Substitutions in a nanobody directed at a DUF559 domain-containing protein

The target, a DUF559 domain-containing protein from Sphingomonadales: MSLPEVLLRQELRKKAAGARFRRQHPMGPYILDFYCAEAKLVIEVDGISHDMGDRAERDEARDAWLKEQGLKVHRISAKDVLRDPVAVADSIRRLCEERG

The starting binder, a 125-residue nanobody: AVQLQASGGGFVQPGGSLRLSCAASGFTSLIKAVGWFRQAPGKEREFVSAINLIKGTTYYADSVKGRFTISRDNSKNTVYLQMNSLRAEDTATYYCAATLFSPTDIPGANEYAYWGQGTQVTVSS

This is the structural model for those sequences.
């Protein structure tokens, strides 16, 4: 589990998220970074990796499949999480409150 | 937390112009997009315009294309909505909203985590 993911998990465990987040959650052919079943919300932390090959095509298929399952996918960069994990968690919490 | 303040509303005659401002404070360096929405009494909130702050791309609802222009002030954390050729149908409370997530094409309202207080726009003779 990467440092950005650890920091984000720590902030999401604090009060104010009305829902529980599962990390590294298997779903169909995919593994989800953070998943909240109650809000039907998936948070993907985009790493610093520069795997540029077919990533855009795979992300489109992944997002389409998750959308067919009734899930909303939001992406945020690992750099932003490292810069301010409190702000990122606050943003996620607000979205969960609106959807839940 | 991001705080947004929408301002610049007022009373104007049909054909007139107003410029709305959305001033952001808090985690402003993390904001990826700003959107404008409006809601008239008894109606659903509707999308008006948005700007992707990373790519600079702008989006407009069909009902406002050619009349409204969204822009940003790079020296300040402010996004503007210039509203020209106003009509009675533009009467509504206007809200600005911001997201920290990577933007899609036109971000829907459910992608915005932060919402400002509304500013009233009234277009009447």
């Amino acid at each position: 589990m990467s440092l950005p993911e650890v920091l984000l998990r720590q902030e999401l465990r604090k009060k104010a998220a009305g829902a529980r987040f599962r990390r590294q959650h298997p779903m169909g052919p995919y593994i989800l970074d953070f998943y909240c079943a109650e809000a039907k919300l998936v948070i993907e932390v985009d790493g610093i990796s520069h795997d540029m090959g077919d990533r855009a095509e795979r992300d489109e298929a992944r997002d389409a499949w998750l959308k067919e399952q009734g899930l909303k996918v939001h992406r945020i960069s690992a750099k932003d999480v490292l810069r301010d994990p409190v702000a990122v968690a606050d943003s996620i919490r607000r979205l969960c409150e609106e959807r839940g | 937390a991001v705080q947004l303040q929408a301002s610049g509303g007022g009373f104007v005659q049909p054909g007139g112009s107003l410029r709305l401002s959305c001033a952001a404070s808090g985690f402003t360096s993390l904001i990826k997009a700003v959107g404008w929405f409006r809601q008239a009494p008894g109606k659903e909130r509707e999308f008006v315009s948005a700007i992707n702050l990373i790519k600079g791309t702008t989006y407009y609802a069909d009902s406002v294309k050619g009349r409204f222009t969204i822009s940003r002030d790079n020296s300040k954390n402010t996004v503007y909505l210039q509203m020209n050729s106003l009509r009675a149908e533009d009467t509504a409370t206007y809200y600005c909203a911001a997201t920290l997530f990577s933007p899609t094409d036109i971000p829907g309202a459910n992608e915005y985590a932060y919402w400002g207080q509304g500013t009233q726009v009234t277009v009447s003779s």

The site comprised the target strand K72 to I76, nearby I43, and the largely helical stretch from D80 to R99. The binder's CDR3 spanned strand and helix, with F101 between them, while CDR1 lay against target D80, D84 and A87. Numbering is sequential along each chain. All structures and binding outcomes were computed rather than measured.

Round 1 introduced S29D and K32R into CDR1, and predicted target engagement fell below that of the starting design. Binder K32 had formed a salt bridge with target D80, and S29 had grazed target R83. Both new charges looked compatible with those partners, but the variant could not be placed reliably, leaving the loss unexplained.

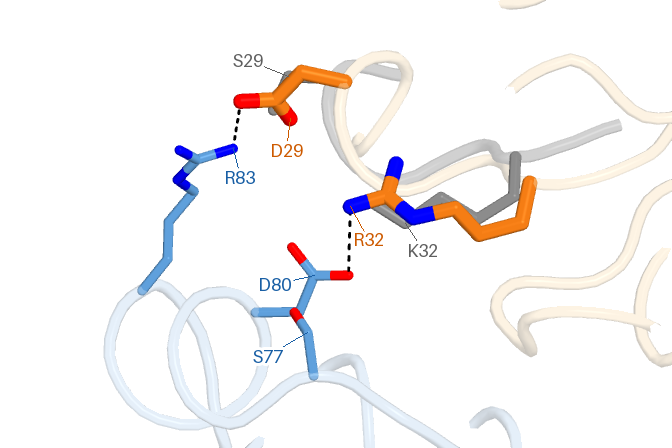
S29D and K32R near target D80 and R83, with old side chains gray, new ones orange and target residues blue. Dashes in these pictures mark polar contacts in a single prediction; the description keeps to bonds found in a majority of the models.

Round 2 considered K32L and F101S, and predicted affinity was sharply lowered. Binder F101 had packed against target I43, H74, S91, I92 and L95. No dependable pose emerged, plausibly because this hydrophobic anchor and the charge facing target D80 were removed together.

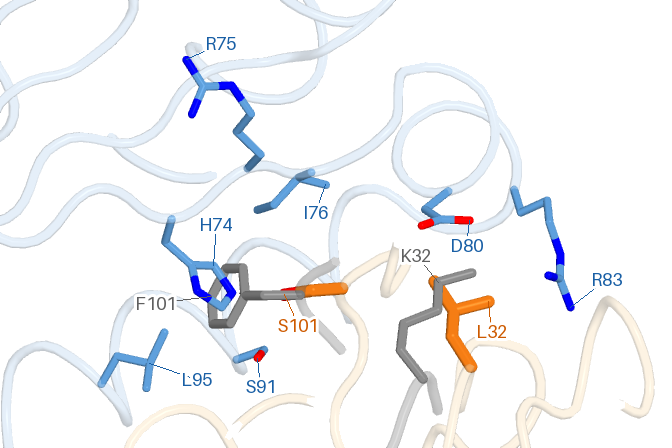
K32L and F101S with target H74, D80, S91 and L95.

For L100F and S102M in round 3, the computed verdict was neutral. The larger F100 reached target A87 as well as S91, but M102 lost the backbone hydrogen bond to target R75, and binder F101 left S91. These changes may have offset each other, and the starting design remained the current lead.

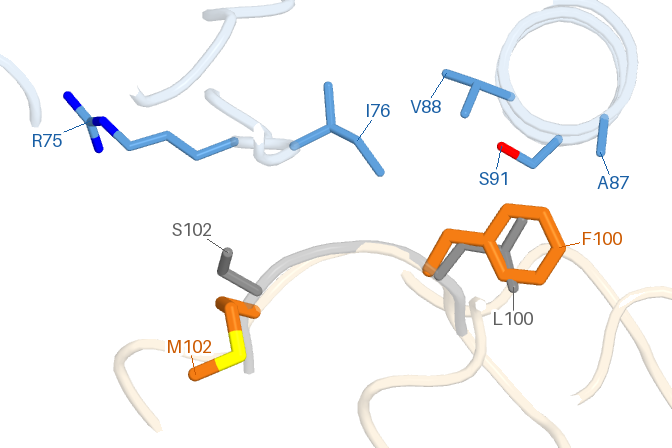
L100F and S102M beside target R75, A87 and S91.

In round 4, F101L and N110D strengthened the predicted association and were carried forward. Binder L101 kept hydrophobic packing, now on target H74, I76 and L95. Where N110 had made only glancing contacts, D110 formed salt bridges with target K72 and R99. An acid suits these basic neighbours, although neither substitution was tested alone.

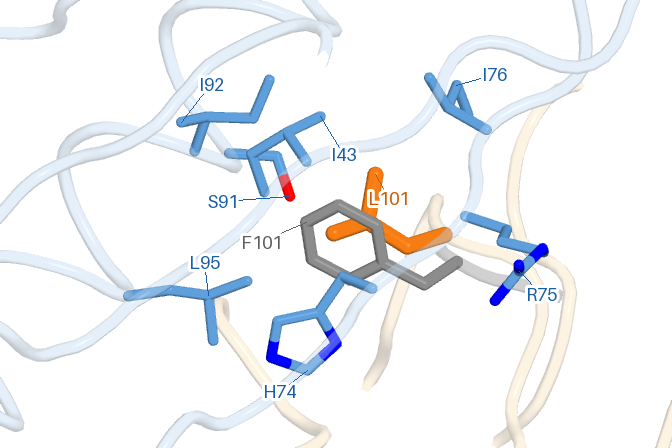
F101L among target I43, H74, I76, I92 and L95.

With K32V and E111D in round 5, the modelled interaction suffered. Binder D111 preserved the salt bridge to target K72 and added packing on H74, whereas V32 lost the bridge to target D80. That missing charge pair was a likely cause, though binder L30 and D110 also lost some packing.

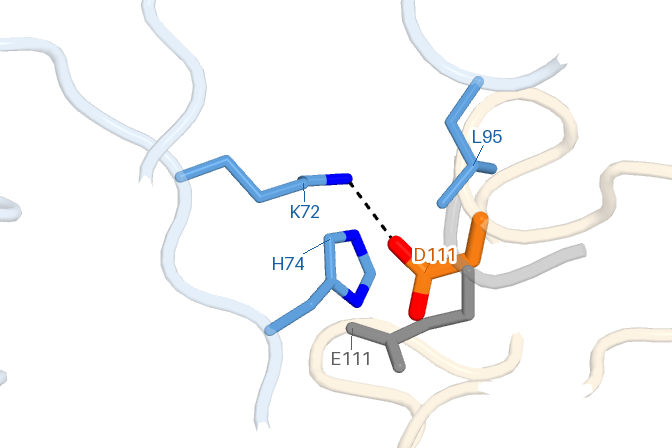
E111D beside target K72, H74 and L95.

The predicted effect of L53W and E111N in round 6 was reduced engagement. Binder position 53, in CDR2, made no lasting contact with either side chain. N111 exchanged the salt bridge to target K72 for hydrogen bonds and packing with K72 and H74, which may not have compensated in this background.

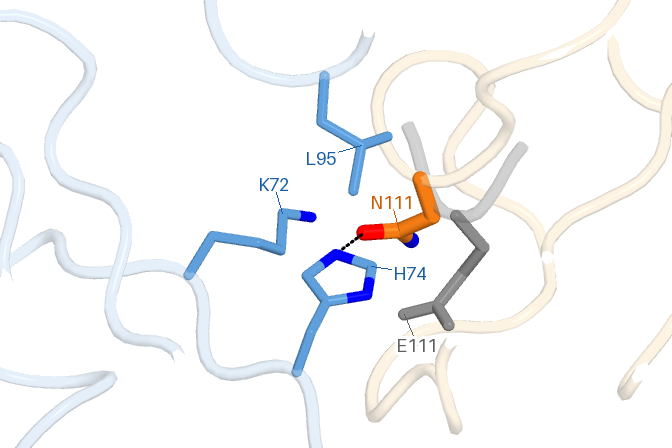
E111N beside target K72, H74 and L95.

Round 7 considered D105R and Y112K in CDR3, and expected affinity dropped steeply. The original residues had only brushed target K72 and L95, respectively, and the variant had no reliable pose. Added positive charge near target K72 and R99 may have been repulsive.

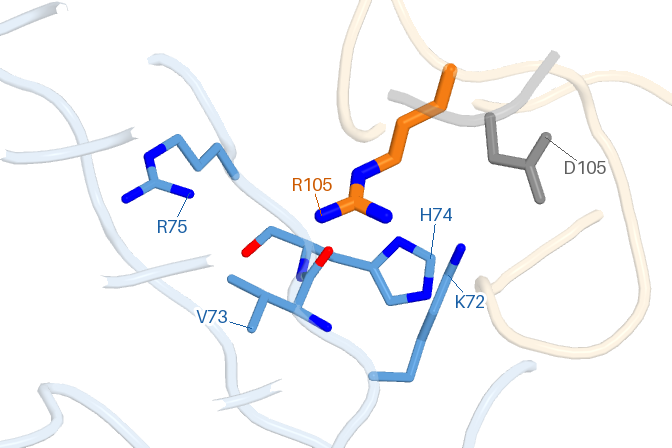
D105R, with the variant laid onto the earlier design's pose, near target K72 to R75.

For S29L, E111Q and Y114F in round 8, the computed verdict was a loss. Binder L29, like serine, only skimmed target R83, and Q111 gave up the salt bridge to target K72. F114 still packed on target S91 and R94 but, lacking the hydroxyl, lost the hydrogen bonds to D90 and the S91 backbone. Either polar loss could have contributed.

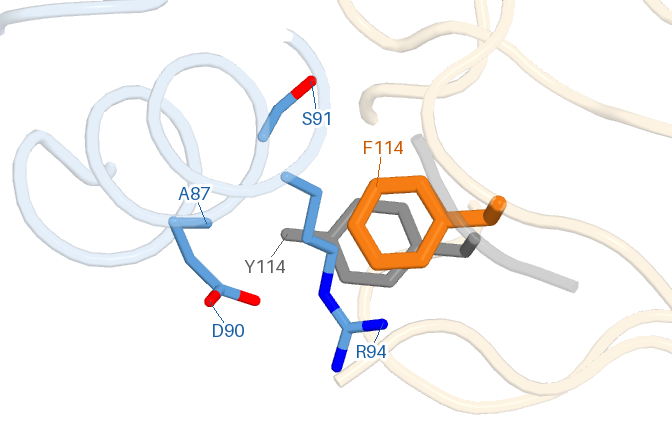
Y114F against target D90, S91 and R94.

In round 9, L100Y, T104D and E111D greatly weakened the predicted association. Binder L100 had rested on target A87 and S91, T104 had lain near target K72 and V73, and E111 had paired with K72. The variant's placement was too uncertain to assign a cause.

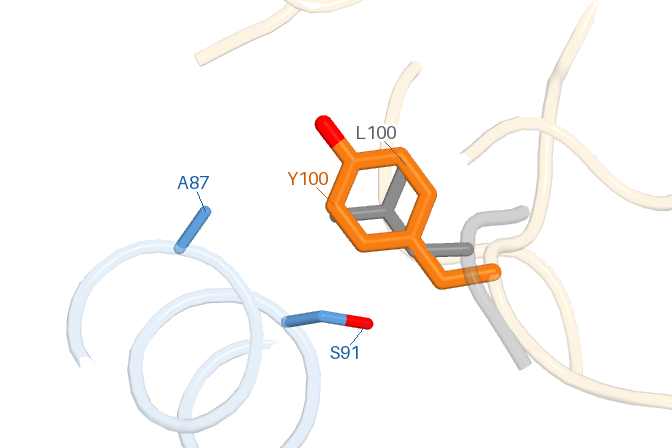
L100Y beside target A87 and S91.

With S102T and T104S in round 10, the modelled interaction was essentially unaffected, and neither was kept. Binder T102 retained the backbone pairing with target R75 while losing serine's additional hydrogen bond, and S104 gave up only marginal contacts. Preserved main-chain pairing may explain the tolerance.

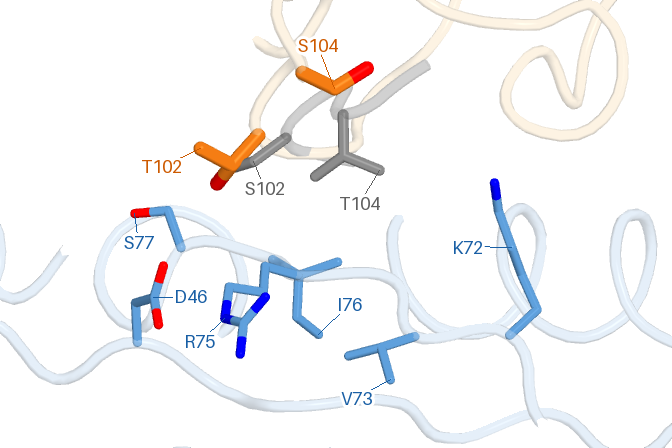
S102T and T104S along target K72, V73 and R75.

The predicted effect of K32N, L101V and D110S in round 11 was much poorer engagement. Together they removed the charges that had paired with target D80, K72 and R99 and shortened the side chain packed on target H74, I76 and L95. No credible pose was found, consistent with several anchors weakening at once.

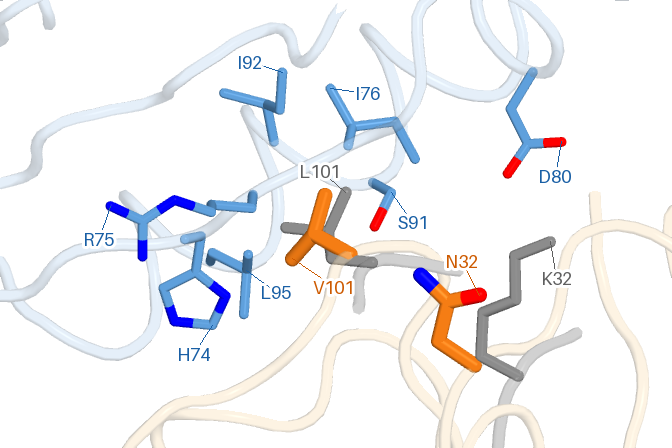
K32N and L101V with target H74, I76, D80 and L95.

Round 12 considered T99N, S102T and E111N; predicted affinity was raised, and the variant became the current lead. Binder T99 had made no stable contact, whereas N99 hydrogen-bonded to target H74 and S91, linking strand and helix. T102 kept its backbone bond to target R75, N111 traded target K72 for H74, and the L100 backbone gained a bond to target S91. Because S102T and E111N had appeared earlier without gains, N99 was the likeliest contributor, though it was not isolated.

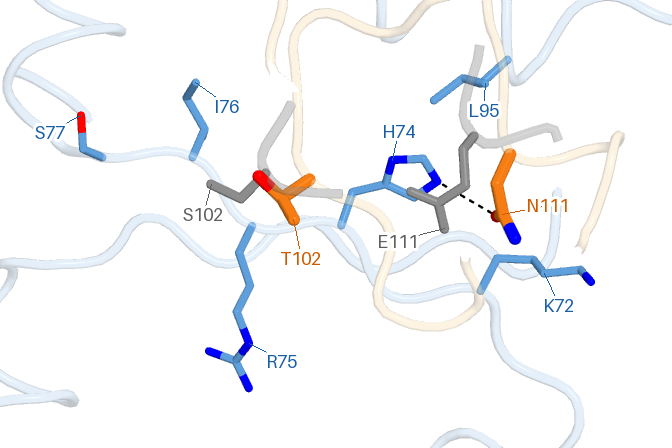
S102T and E111N near target K72, H74 and R75.

For T104S and A109P in round 13, the computed verdict was neutral, so the current lead stood. Binder T104 by now packed on target D63 and V73 and hydrogen-bonded to the V73 backbone. Serine did the same, suggesting that the methyl group was dispensable. Position 109 stayed out of steady contact, and binder D110 lost its bridge to target R99.

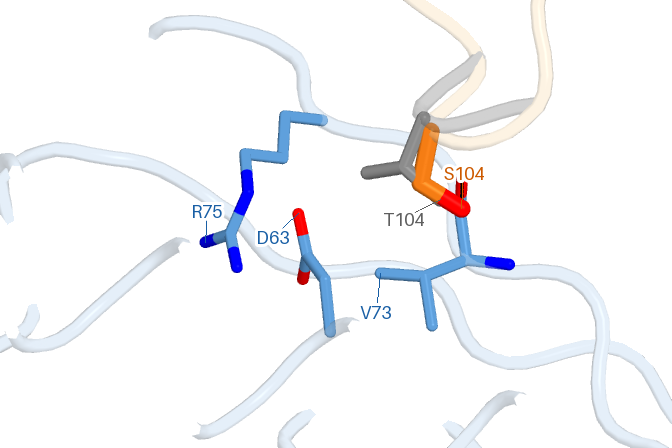
T104S beside target D63, V73 and R75.

In round 14, T102I and Y112A weakened the predicted association. Binder I102 maintained the backbone bond to target R75, and A112, like tyrosine, made only slight contact with target L95. The contacts did not explain the decline.

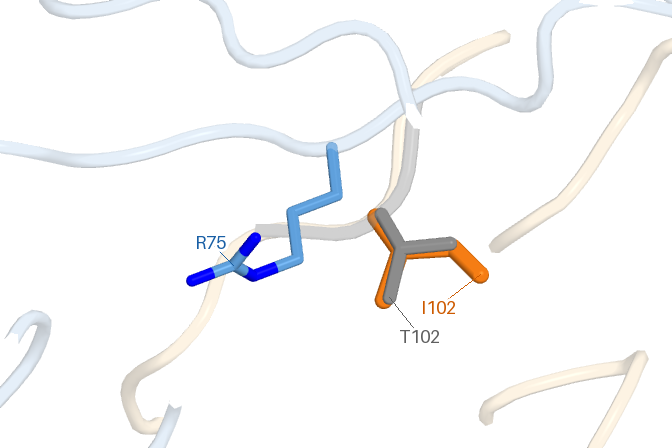
T102I beside target R75.

With I54V, N99T and T102S in round 15, the modelled interaction suffered badly. Binder position 54 remained without a steady partner, and S102 still paired with target R75. T99, however, lost the hydrogen bonds to target H74 and S91, while neighbouring L100 and L101 lost contacts with target S91 and I43. This supported the inference that the longer amide at 99 helped seat the loop.

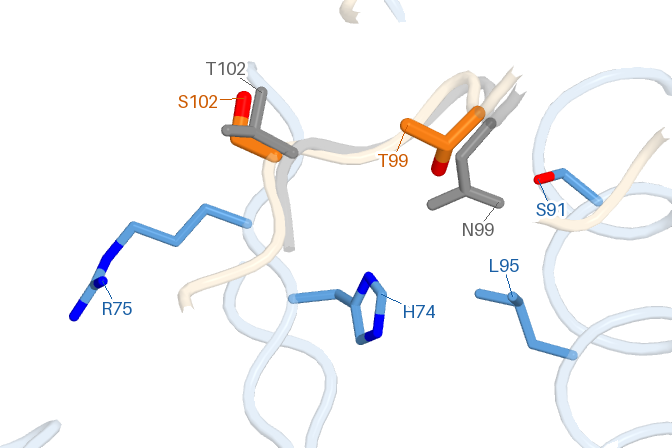
N99T and T102S with target H74, R75 and S91.

The predicted effect of L101V and T104Y in round 16 was greatly reduced engagement. Binder V101 no longer reached target I43 and I92 as leucine had. Y104 touched target D63 but lost the hydrogen bonds to V73, and T102 lost its bond to target R75. Shallower packing and disrupted strand pairing probably both mattered.

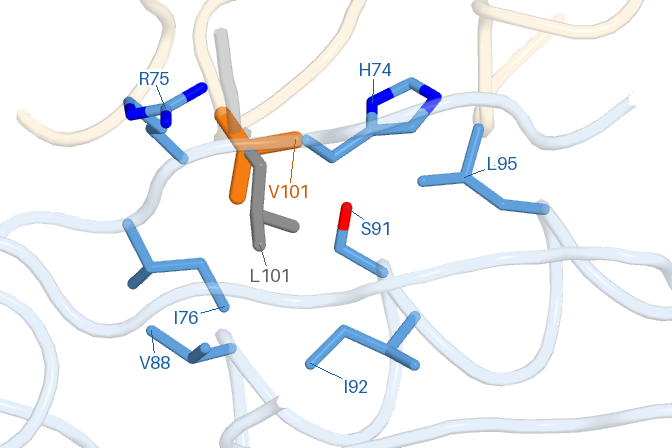
L101V among target H74, R75, I76 and I92.

Round 17 considered S29E, L101S and T102Y, and expected affinity was lowered. Binder E29 gained a salt bridge to target R83, and Y102 kept the backbone bond to target R75. S101 hydrogen-bonded to target H74 but left I43 and I92, a hydrophobic loss that may have outweighed the polar gains.

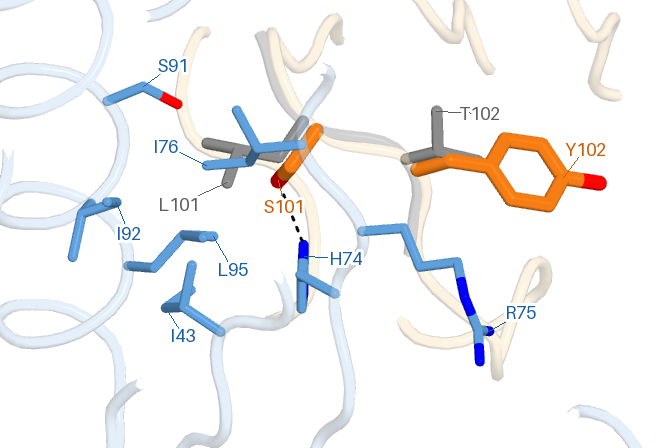
L101S and T102Y near target I43, H74, R75 and I92.

For T104S and P107R in round 18, the computed verdict was a gain, and both entered the current lead. Binder S104 reproduced threonine's contacts with target D63 and V73, position 107 had no persistent partner before or after, and D110 lost its bridge to target R99. The neutral result with T104S in round 13 pointed toward P107R, but the contacts offered no explanation.

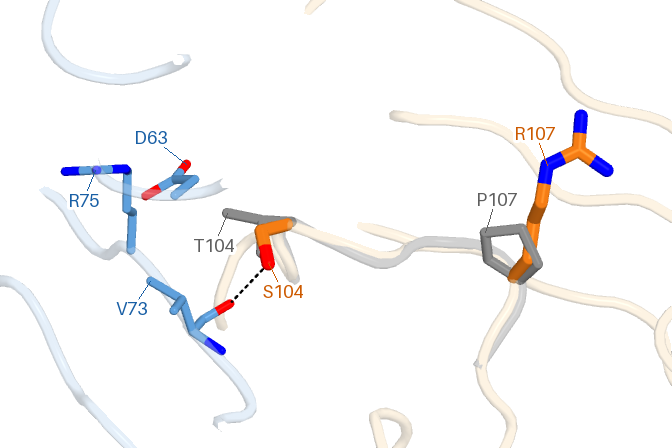
T104S and P107R with target D63, V73 and R75.

In round 19, S104T and A113D severely weakened the predicted association. Binder A113 had sat against target S91, R94 and L95, whereas D113 kept L95 but turned to target K72 and H74. Residue 104 shifted from target V73 to R75, and N99 lost its bond to target S91. Since earlier leads had accommodated T104, the new charge probably displaced the loop.

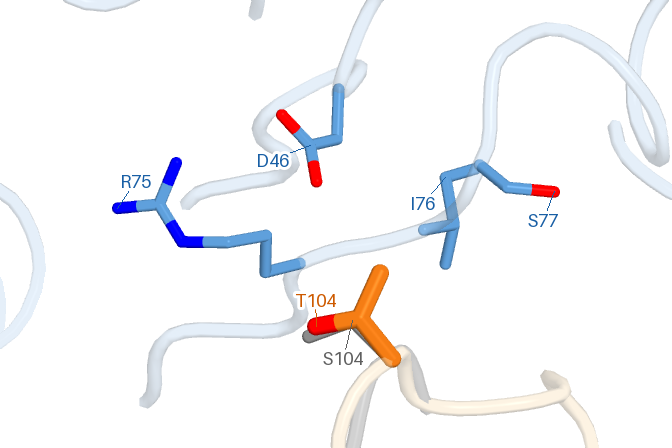
S104T, with the old binder laid onto the new pose, near target D46, R75 and S77.

The best design came from round 18 and carried T99N, F101L, S102T, T104S, P107R, N110D and E111N, all in CDR3. Its interface was confidently modelled, and its predicted binding was far better than at the start.

Its sequence: AVQLQASGGGFVQPGGSLRLSCAASGFTSLIKAVGWFRQAPGKEREFVSAINLIKGTTYYADSVKGRFTISRDNSKNTVYLQMNSLRAEDTATYYCAANLLTPSDIRGADNYAYWGQGTQVTVSS

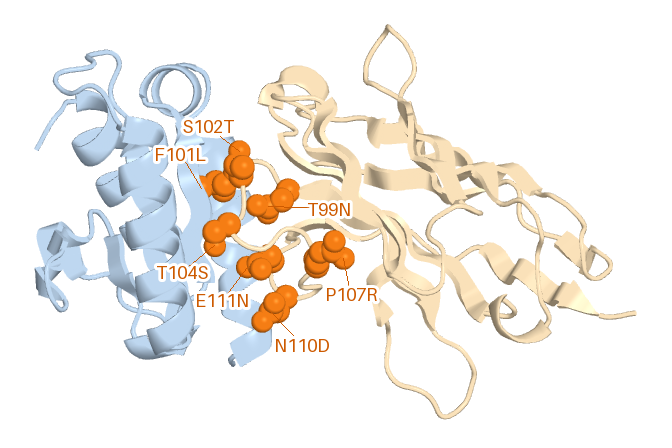
The whole final complex, with the target pale blue, the binder pale orange and side chains that differ from the start as orange spheres.

The predictions favored a CDR3 that paired with the target strand while holding the adjacent helix. At its centre, an amide at binder 99 linked target H74 and S91, and leucine at 101 reached target I43, I76 and I92. Small hydroxyl residues at 102 and 104 suited backbone pairing with target R75 and V73. Binder L100, a small uncharged A113 and a hydrogen-bonding Y114 covered the helix around target S91. Toward the edges, binder K32 paired with target D80, the acids D105 and D110 met target K67 and K72, and N111 hydrogen-bonded to target H74.

The predictions disfavored variants that replaced binder K32, shrank 101 to valine or serine, put tyrosine or aspartate at 104, made 105 and 112 basic, charged 113 or removed the Y114 hydroxyl. Because substitutions always came in combination, each positional preference remains an inference.